# Mutating a minibinder against Desulfonatronum ferredoxin

The target is ferredoxin from Desulfonatronum.

Target sequence: MTNTKQSTNKADLELDLEHCSGCQACLEMCPEVFGWDDNLDKPVLKESSGPRDQVLQVAAFCPMDCIRVAGWKRDW

Starting binder sequence: SSNLSKKTQRKAHKIILKVILSVFPDADANQLRRILKAFAKDQEAALEIMDEGLDSDEFQAMLKKDGVSKEDALIIFEDHLAAFQ

The two are predicted to dock like this:
Amino acid sequence: MTNTKQSTNKADLELDLEHCSGCQACLEMCPEVFGWDDNLDKPVLKESSGPRDQVLQVAAFCPMDCIRVAGWKRDW
Amino acid sequence: SSNLSKKTQRKAHKIILKVILSVFPDADANQLRRILKAFAKDQEAALEIMDEGLDSDEFQAMLKKDGVSKEDALIIFEDHLAAFQ
Repeated sequence: MTNTKQSTNKADLELDLEHCSGCQACLEMCPEVFGWDDNLDKPVLKESSGPRDQVLQVAAFCPMDCIRVAGWKRDW
Repeated sequence: SSNLSKKTQRKAHKIILKVILSVFPDADANQLRRILKAFAKDQEAALEIMDEGLDSDEFQAMLKKDGVSKEDALIIFEDHLAAFQ
């Protein structure tokens, strides 16, 4: 069994903004990762990765599944 | 829902998530999602849980620090759960 985990607890992510509801928890939980686009009134990624636990918590909290985390096996 | 500022909404959503994580401290992301969907199906129970969590000294202090009233946090939580329906 090989350990493929990176040296940090980081996770790569993407945004699917089509149905974003604008809850904005991501901005407060991970401000180094998420910014805000005033023109679109939607979040943007400042970074392509962030702290895994926090990103996953915000992704699960989002009602519209707008945050897609690489390697996360969702069961919904 | 109220005409709350985006800053207040953002702060309230953070506090709401932290209350849920304090009530279910061992929940992983999949379990957290299932909890939120269950809350959406029984919003009366969900609001009672949030109401009690927000009354703790820890979260009362957080509400004051962030300038969010308990009443506004409960309204924002209810609106958030409605989005899961």

All structures and binding outcomes here are computed predictions, not laboratory measurements.

## Round 1: L21F+N30S

By the model's reckoning, L21F+N30S binds more weakly than the starting design. Binder Asn30, on helix 2, hydrogen-bonds to target Trp72 and the Lys73 backbone and rests against Asp75, whereas the shorter serine only grazes Trp72. On helix 1, Phe21 meets target Gln57 just as leucine does. The lost hydrogen bonds are the likelier cause, though neither mutation is tested alone. The starting design stays.

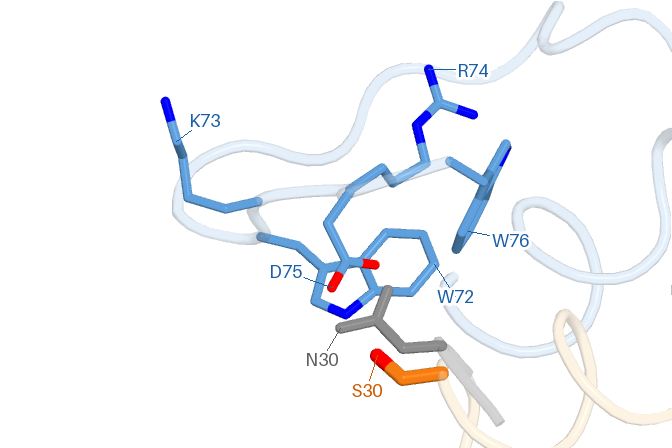
N30S beside target Trp72, Lys73 and Asp75, with the old side chain gray, the new one orange and target residues blue. The close-ups each come from a single predicted structure, whose polar contacts are dashed; the discussion ignores those that don't recur across predictions.

## Round 2: E44D

My guess from the prediction is that E44D leaves binding about the same. Binder position 44, on helix 3, has no lasting contact with the target as either residue, and the mutation preserves its negative charge. It is not kept.

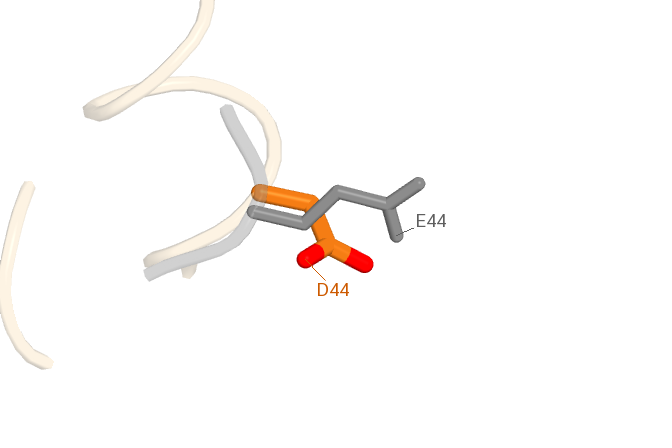
E44D, with no target residue near enough to draw.

## Round 3: S2P+F84M

The predicted interaction between the target and the S2P+F84M variant benefits greatly. Binder position 2 lies in a loop and holds no contact either way. On helix 5, Met84 replaces phenylalanine against target Pro63, where a flexible nonpolar chain may fit more comfortably. Elsewhere, binder Asn30 gains a hydrogen bond to target Trp76, while binder Arg33 loses its salt bridge to target Asp65. Neither mutation can be credited alone, and both enter the best design so far.

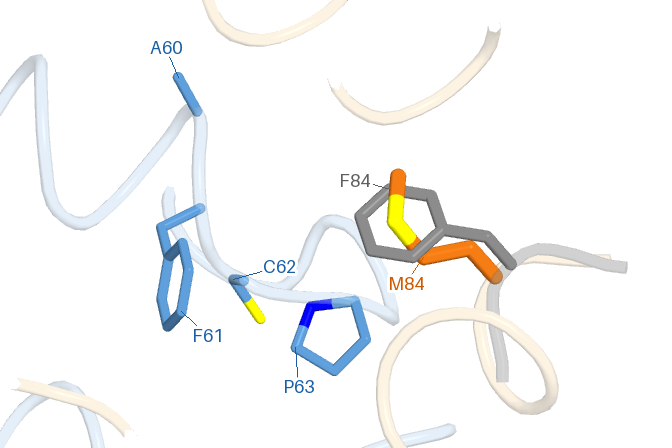
F84M beside target Phe61 and Pro63.

## Round 4: R10Q+M84L

The R10Q+M84L variant's computed affinity decreases. On binder helix 1, Gln10 preserves arginine's hydrogen bond to target Gln24 but, being neutral, cannot form its salt bridge with target Glu28. Leu84 still lies against target Pro63, though the bond from binder Asn30 to target Trp76 disappears. The missing charge is a plausible cause, but either mutation could contribute. Both are dropped.

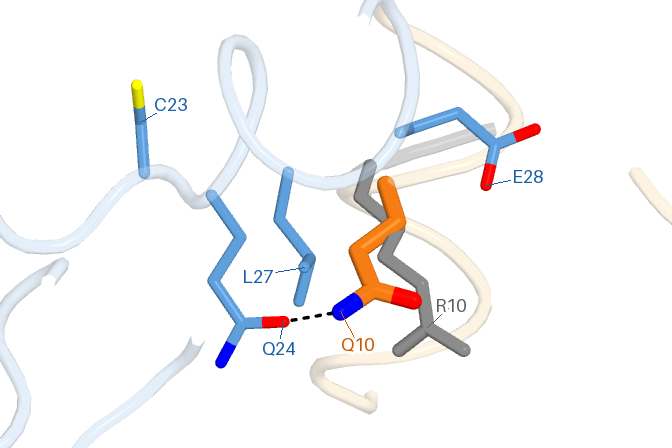
R10Q beside target Gln24 and Glu28.

## Round 5: R10E

Following R10E, the binder is predicted to hold the target far more weakly. Glutamate still reaches target Gln24 and Glu28, but it loses arginine's hydrogen bond and puts a negative charge beside Glu28. Turning attraction into repulsion probably explains the large loss. The binder keeps Arg10.

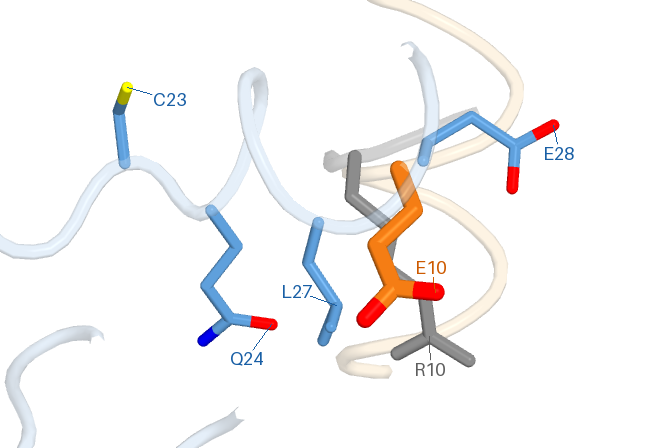
R10E beside target Gln24, Leu27 and Glu28.

## Round 6: H13E

The predicted verdict on H13E is a gain. On binder helix 1, histidine and glutamate both sit against target Ala25 and Phe61. No new contact appears, and the binder's Asn30 and Lys37 lose packing against target Trp72 and Trp76, respectively, so the contacts do not explain the improvement. Glu13 joins the best design so far.

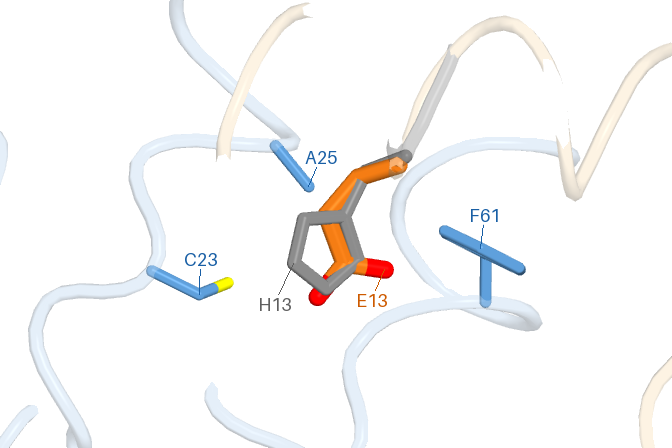
H13E beside target Cys23, Ala25 and Phe61.

## Round 7: A29D

By the model's reckoning, A29D binds far more weakly than the best design so far. Binder Ala29, on helix 2, nestles against target Leu56 and Trp72. With aspartate, the model cannot place the binder reliably, so the new contacts are unknown. Burying a charge against those hydrophobic side chains would probably be costly. Ala29 stays.

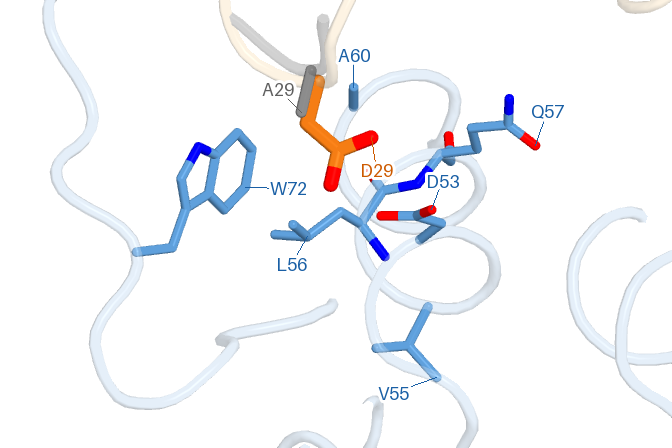
A29D laid onto the earlier design's pose, near target Leu56 and Trp72.

## Round 8: Q9M+R10F

My guess from the prediction is that Q9M+R10F greatly weakens binding. On binder helix 1, Gln9 touches target Cys23, while Met9 only brushes target Gln24. Phe10 lies along target Gln24, Leu27 and Glu28 without arginine's hydrogen bond or salt bridge, and binder Lys11 also loses its pairing with Glu28. Nonpolar side chains seem poorly suited to this polar patch, although their separate effects are unknown. Neither is kept.

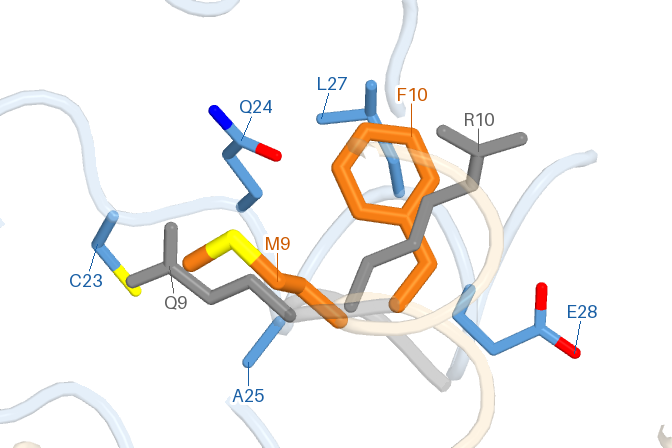
Q9M+R10F beside target Cys23, Gln24, Leu27 and Glu28.

## Round 9: F59G

The modelled interaction between the target and the F59G variant is essentially unaffected. Binder position 59, on helix 4, makes no persistent target contact before or after. Glycine in a helix can destabilize a fold, something this binding prediction may not capture. Phe59 is retained.

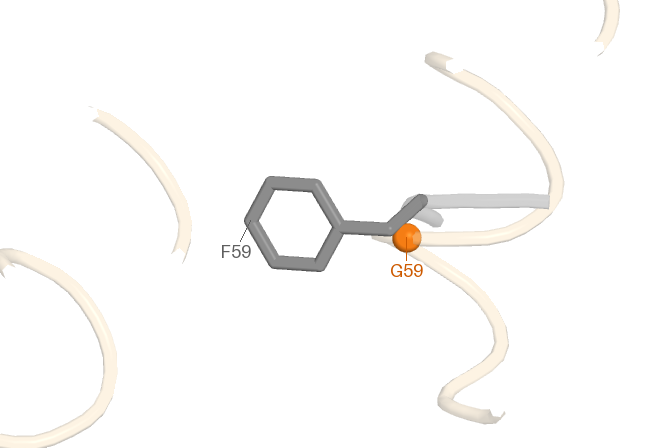
F59G, with no target residue near enough to draw.

## Round 10: E13R

The E13R variant's predicted affinity increases. Binder Arg13 keeps the contacts with target Ala25 and Phe61 and extends to Cys23, while binder Asn30 again packs against target Trp72. Arginine's long, flexible chain may cover this patch better. No salt bridge appears, and glutamate also beats histidine here, so charge alone is an unlikely explanation. Arg13 enters the best design so far.

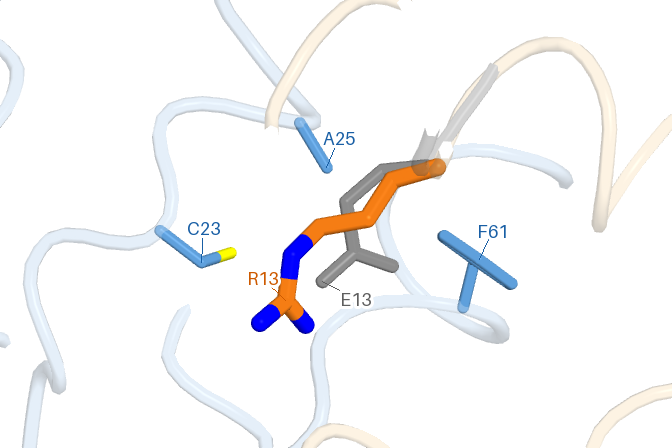
E13R beside target Cys23, Ala25 and Phe61.

## Round 11: L17F

Following L17F, the binder is expected to bind about as strongly as before. Binder Leu17, on helix 1, rests on target Met29 and Phe61, and phenylalanine keeps both contacts while adding Gln57. This hydrophobic patch apparently accepts either residue without rewarding the extra bulk. Leu17 stays.

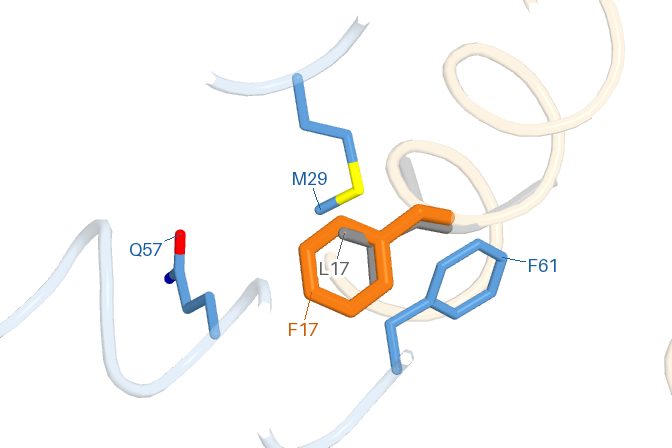
L17F beside target Met29, Gln57 and Phe61.

## Round 12: R13Q+L32N

The predicted verdict on R13Q+L32N is a large loss. Binder Gln13 falls short of target Cys23, which arginine reaches. On helix 2, Asn32 trades leucine's packing against target Ala60 for a hydrogen bond to target Gln57. That bond may be poor compensation for a nonpolar contact, but the two mutations cannot be separated. Both are dropped.

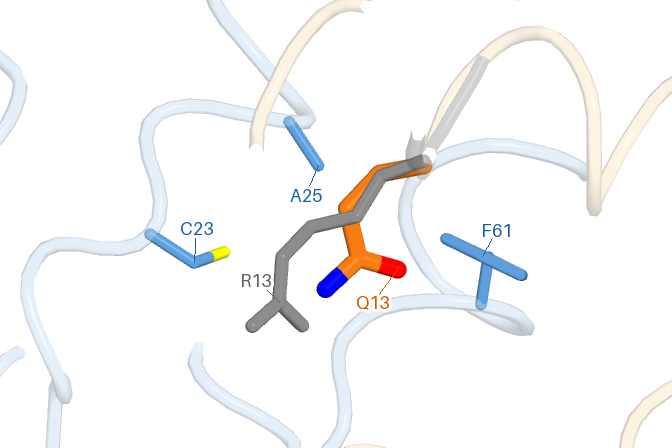
R13Q beside target Cys23, Ala25 and Phe61.

## Round 13: R13E+L32F

By the model's reckoning, R13E+L32F binds far more weakly than the best design so far. Binder Glu13 touches target Cys23 and Ala25 but loses Phe61, which binder Phe32 now contacts along with Ala60. Returning to glutamate undoes the gain of round 10, yet this loss is larger, suggesting that the bulky ring at position 32 also fits poorly. Neither mutation is kept.

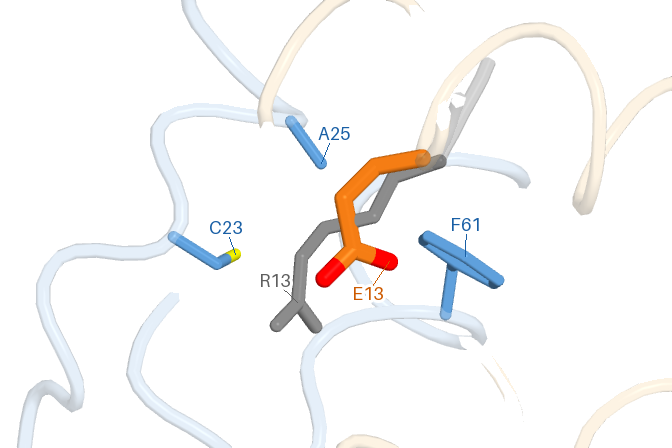
R13E beside target Cys23, Ala25 and Phe61.

## Round 14: A29Y+H80W

My guess from the prediction is that A29Y+H80W greatly weakens binding. Binder Tyr29 keeps alanine's neighbors, reaches target Gln57 and hydrogen-bonds to target Asp53. On helix 5, Trp80 preserves histidine's hydrogen bond to the target Phe61 backbone and its packing on Phe61 and Pro63. However, binder Asn30 loses its packing on target Trp72 and its bond to Trp76. The larger rings may disturb the surrounding fit, though neither can be blamed alone. Both are dropped.

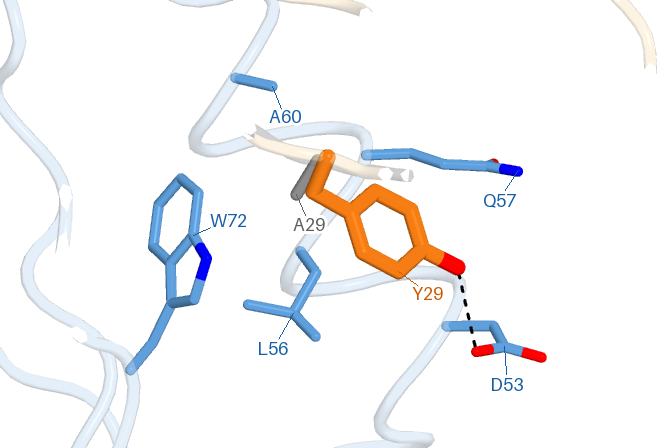
A29Y beside target Asp53, Leu56, Gln57 and Trp72.

## Round 15: R13Y

The predicted interaction between the target and the R13Y variant suffers badly. Tyrosine touches the same target residues as arginine, Cys23, Ala25 and Phe61, while binder Lys14 slips off target Met29. These contacts hardly explain so large a loss. Since histidine also trails glutamate and arginine, the site may prefer a flexible chain to a rigid ring. Arg13 stays.

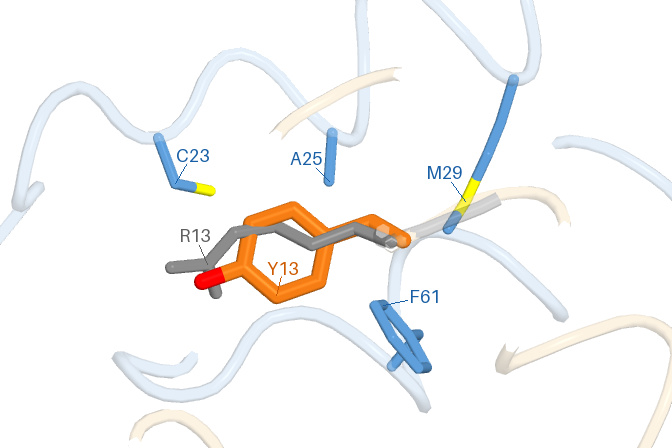
R13Y beside target Cys23, Ala25, Met29 and Phe61.

## Round 16: K11I+M84N

The K11I+M84N variant's computed affinity decreases. On binder helix 1, Lys11 forms a salt bridge with target Glu28, which isoleucine scarcely reaches. Asn84 still touches target Pro63 but offers it a less hydrophobic surface. Binder Arg33 regains its salt bridge to target Asp65 while losing a hydrogen bond to the Ala60 backbone. Either mutation could account for the decline, and neither is kept.

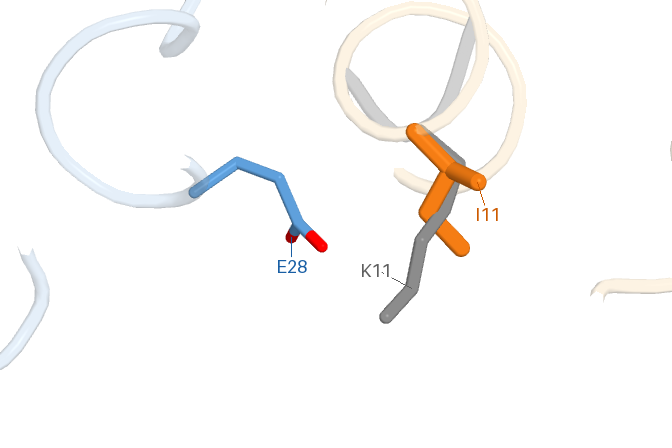
K11I beside target Glu28.

## Round 17: R10N

Following R10N, the binder is predicted to bind more weakly. Asparagine hydrogen-bonds to the backbone of target Cys23 and Gln24 but cannot reproduce arginine's salt bridge with Glu28. Binder Lys7 picks up Glu28 as Lys11 lets go, and binder Lys6 loses target Asp41. The new bonds apparently do not replace the charge pairs, consistent with the other variants at position 10. Arg10 stays.

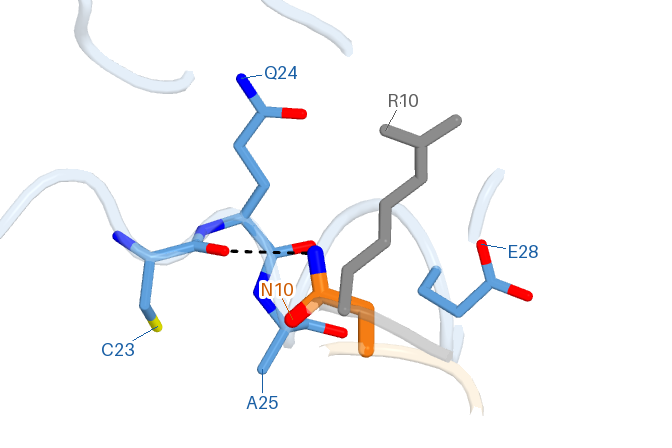
R10N beside target Cys23, Gln24, Ala25 and Glu28.

## What this target wants from a binder

The best design overall comes from round 10 and carries S2P+H13R+F84M. It is predicted to bind far better than the starting design, with a confidently modelled interface.

Final binder sequence: SPNLSKKTQRKARKIILKVILSVFPDADANQLRRILKAFAKDQEAALEIMDEGLDSDEFQAMLKKDGVSKEDALIIFEDHLAAMQ

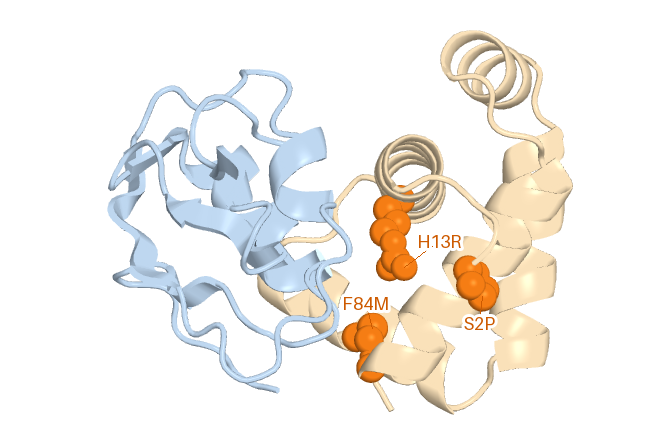
The final complex, with the target pale blue, the binder pale orange and side chains that differ from the start as orange spheres.

The predictions favor positive charge on binder helix 1 facing the target's acidic residues. Arg10 and Lys11 pair with target Glu28, and Lys6 with target Asp41. The evidence is strongest at position 10, where every variant lacking arginine fares worse. Position 13 does best with a long, flexible arginine across target Cys23, Ala25 and Phe61.

At the hydrophobic center, the binder's Ile16, Leu17, Leu36 and His80 surround target Phe61, and position 17 accepts phenylalanine as well. The predictions favor keeping a small Ala29 against target Leu56 and Trp72, Leu32 against Ala60, and Met84 against Pro63, although positions 32 and 84 change only alongside other mutations. Polar residues on binder helix 2 complete the interface: Asn30 hydrogen-bonds to target Trp72, Lys73 and Trp76, Arg33 bonds to the backbone of Ala60 and Cys62, and Arg34 pairs with Asp75.

The predictions argue against acidic residues at binder positions 10 and 29, tyrosine at 13 and, less certainly, bulky rings at 29 and 32. Extra contacts do not by themselves improve predicted binding, especially when existing salt bridges or hydrogen bonds are lost.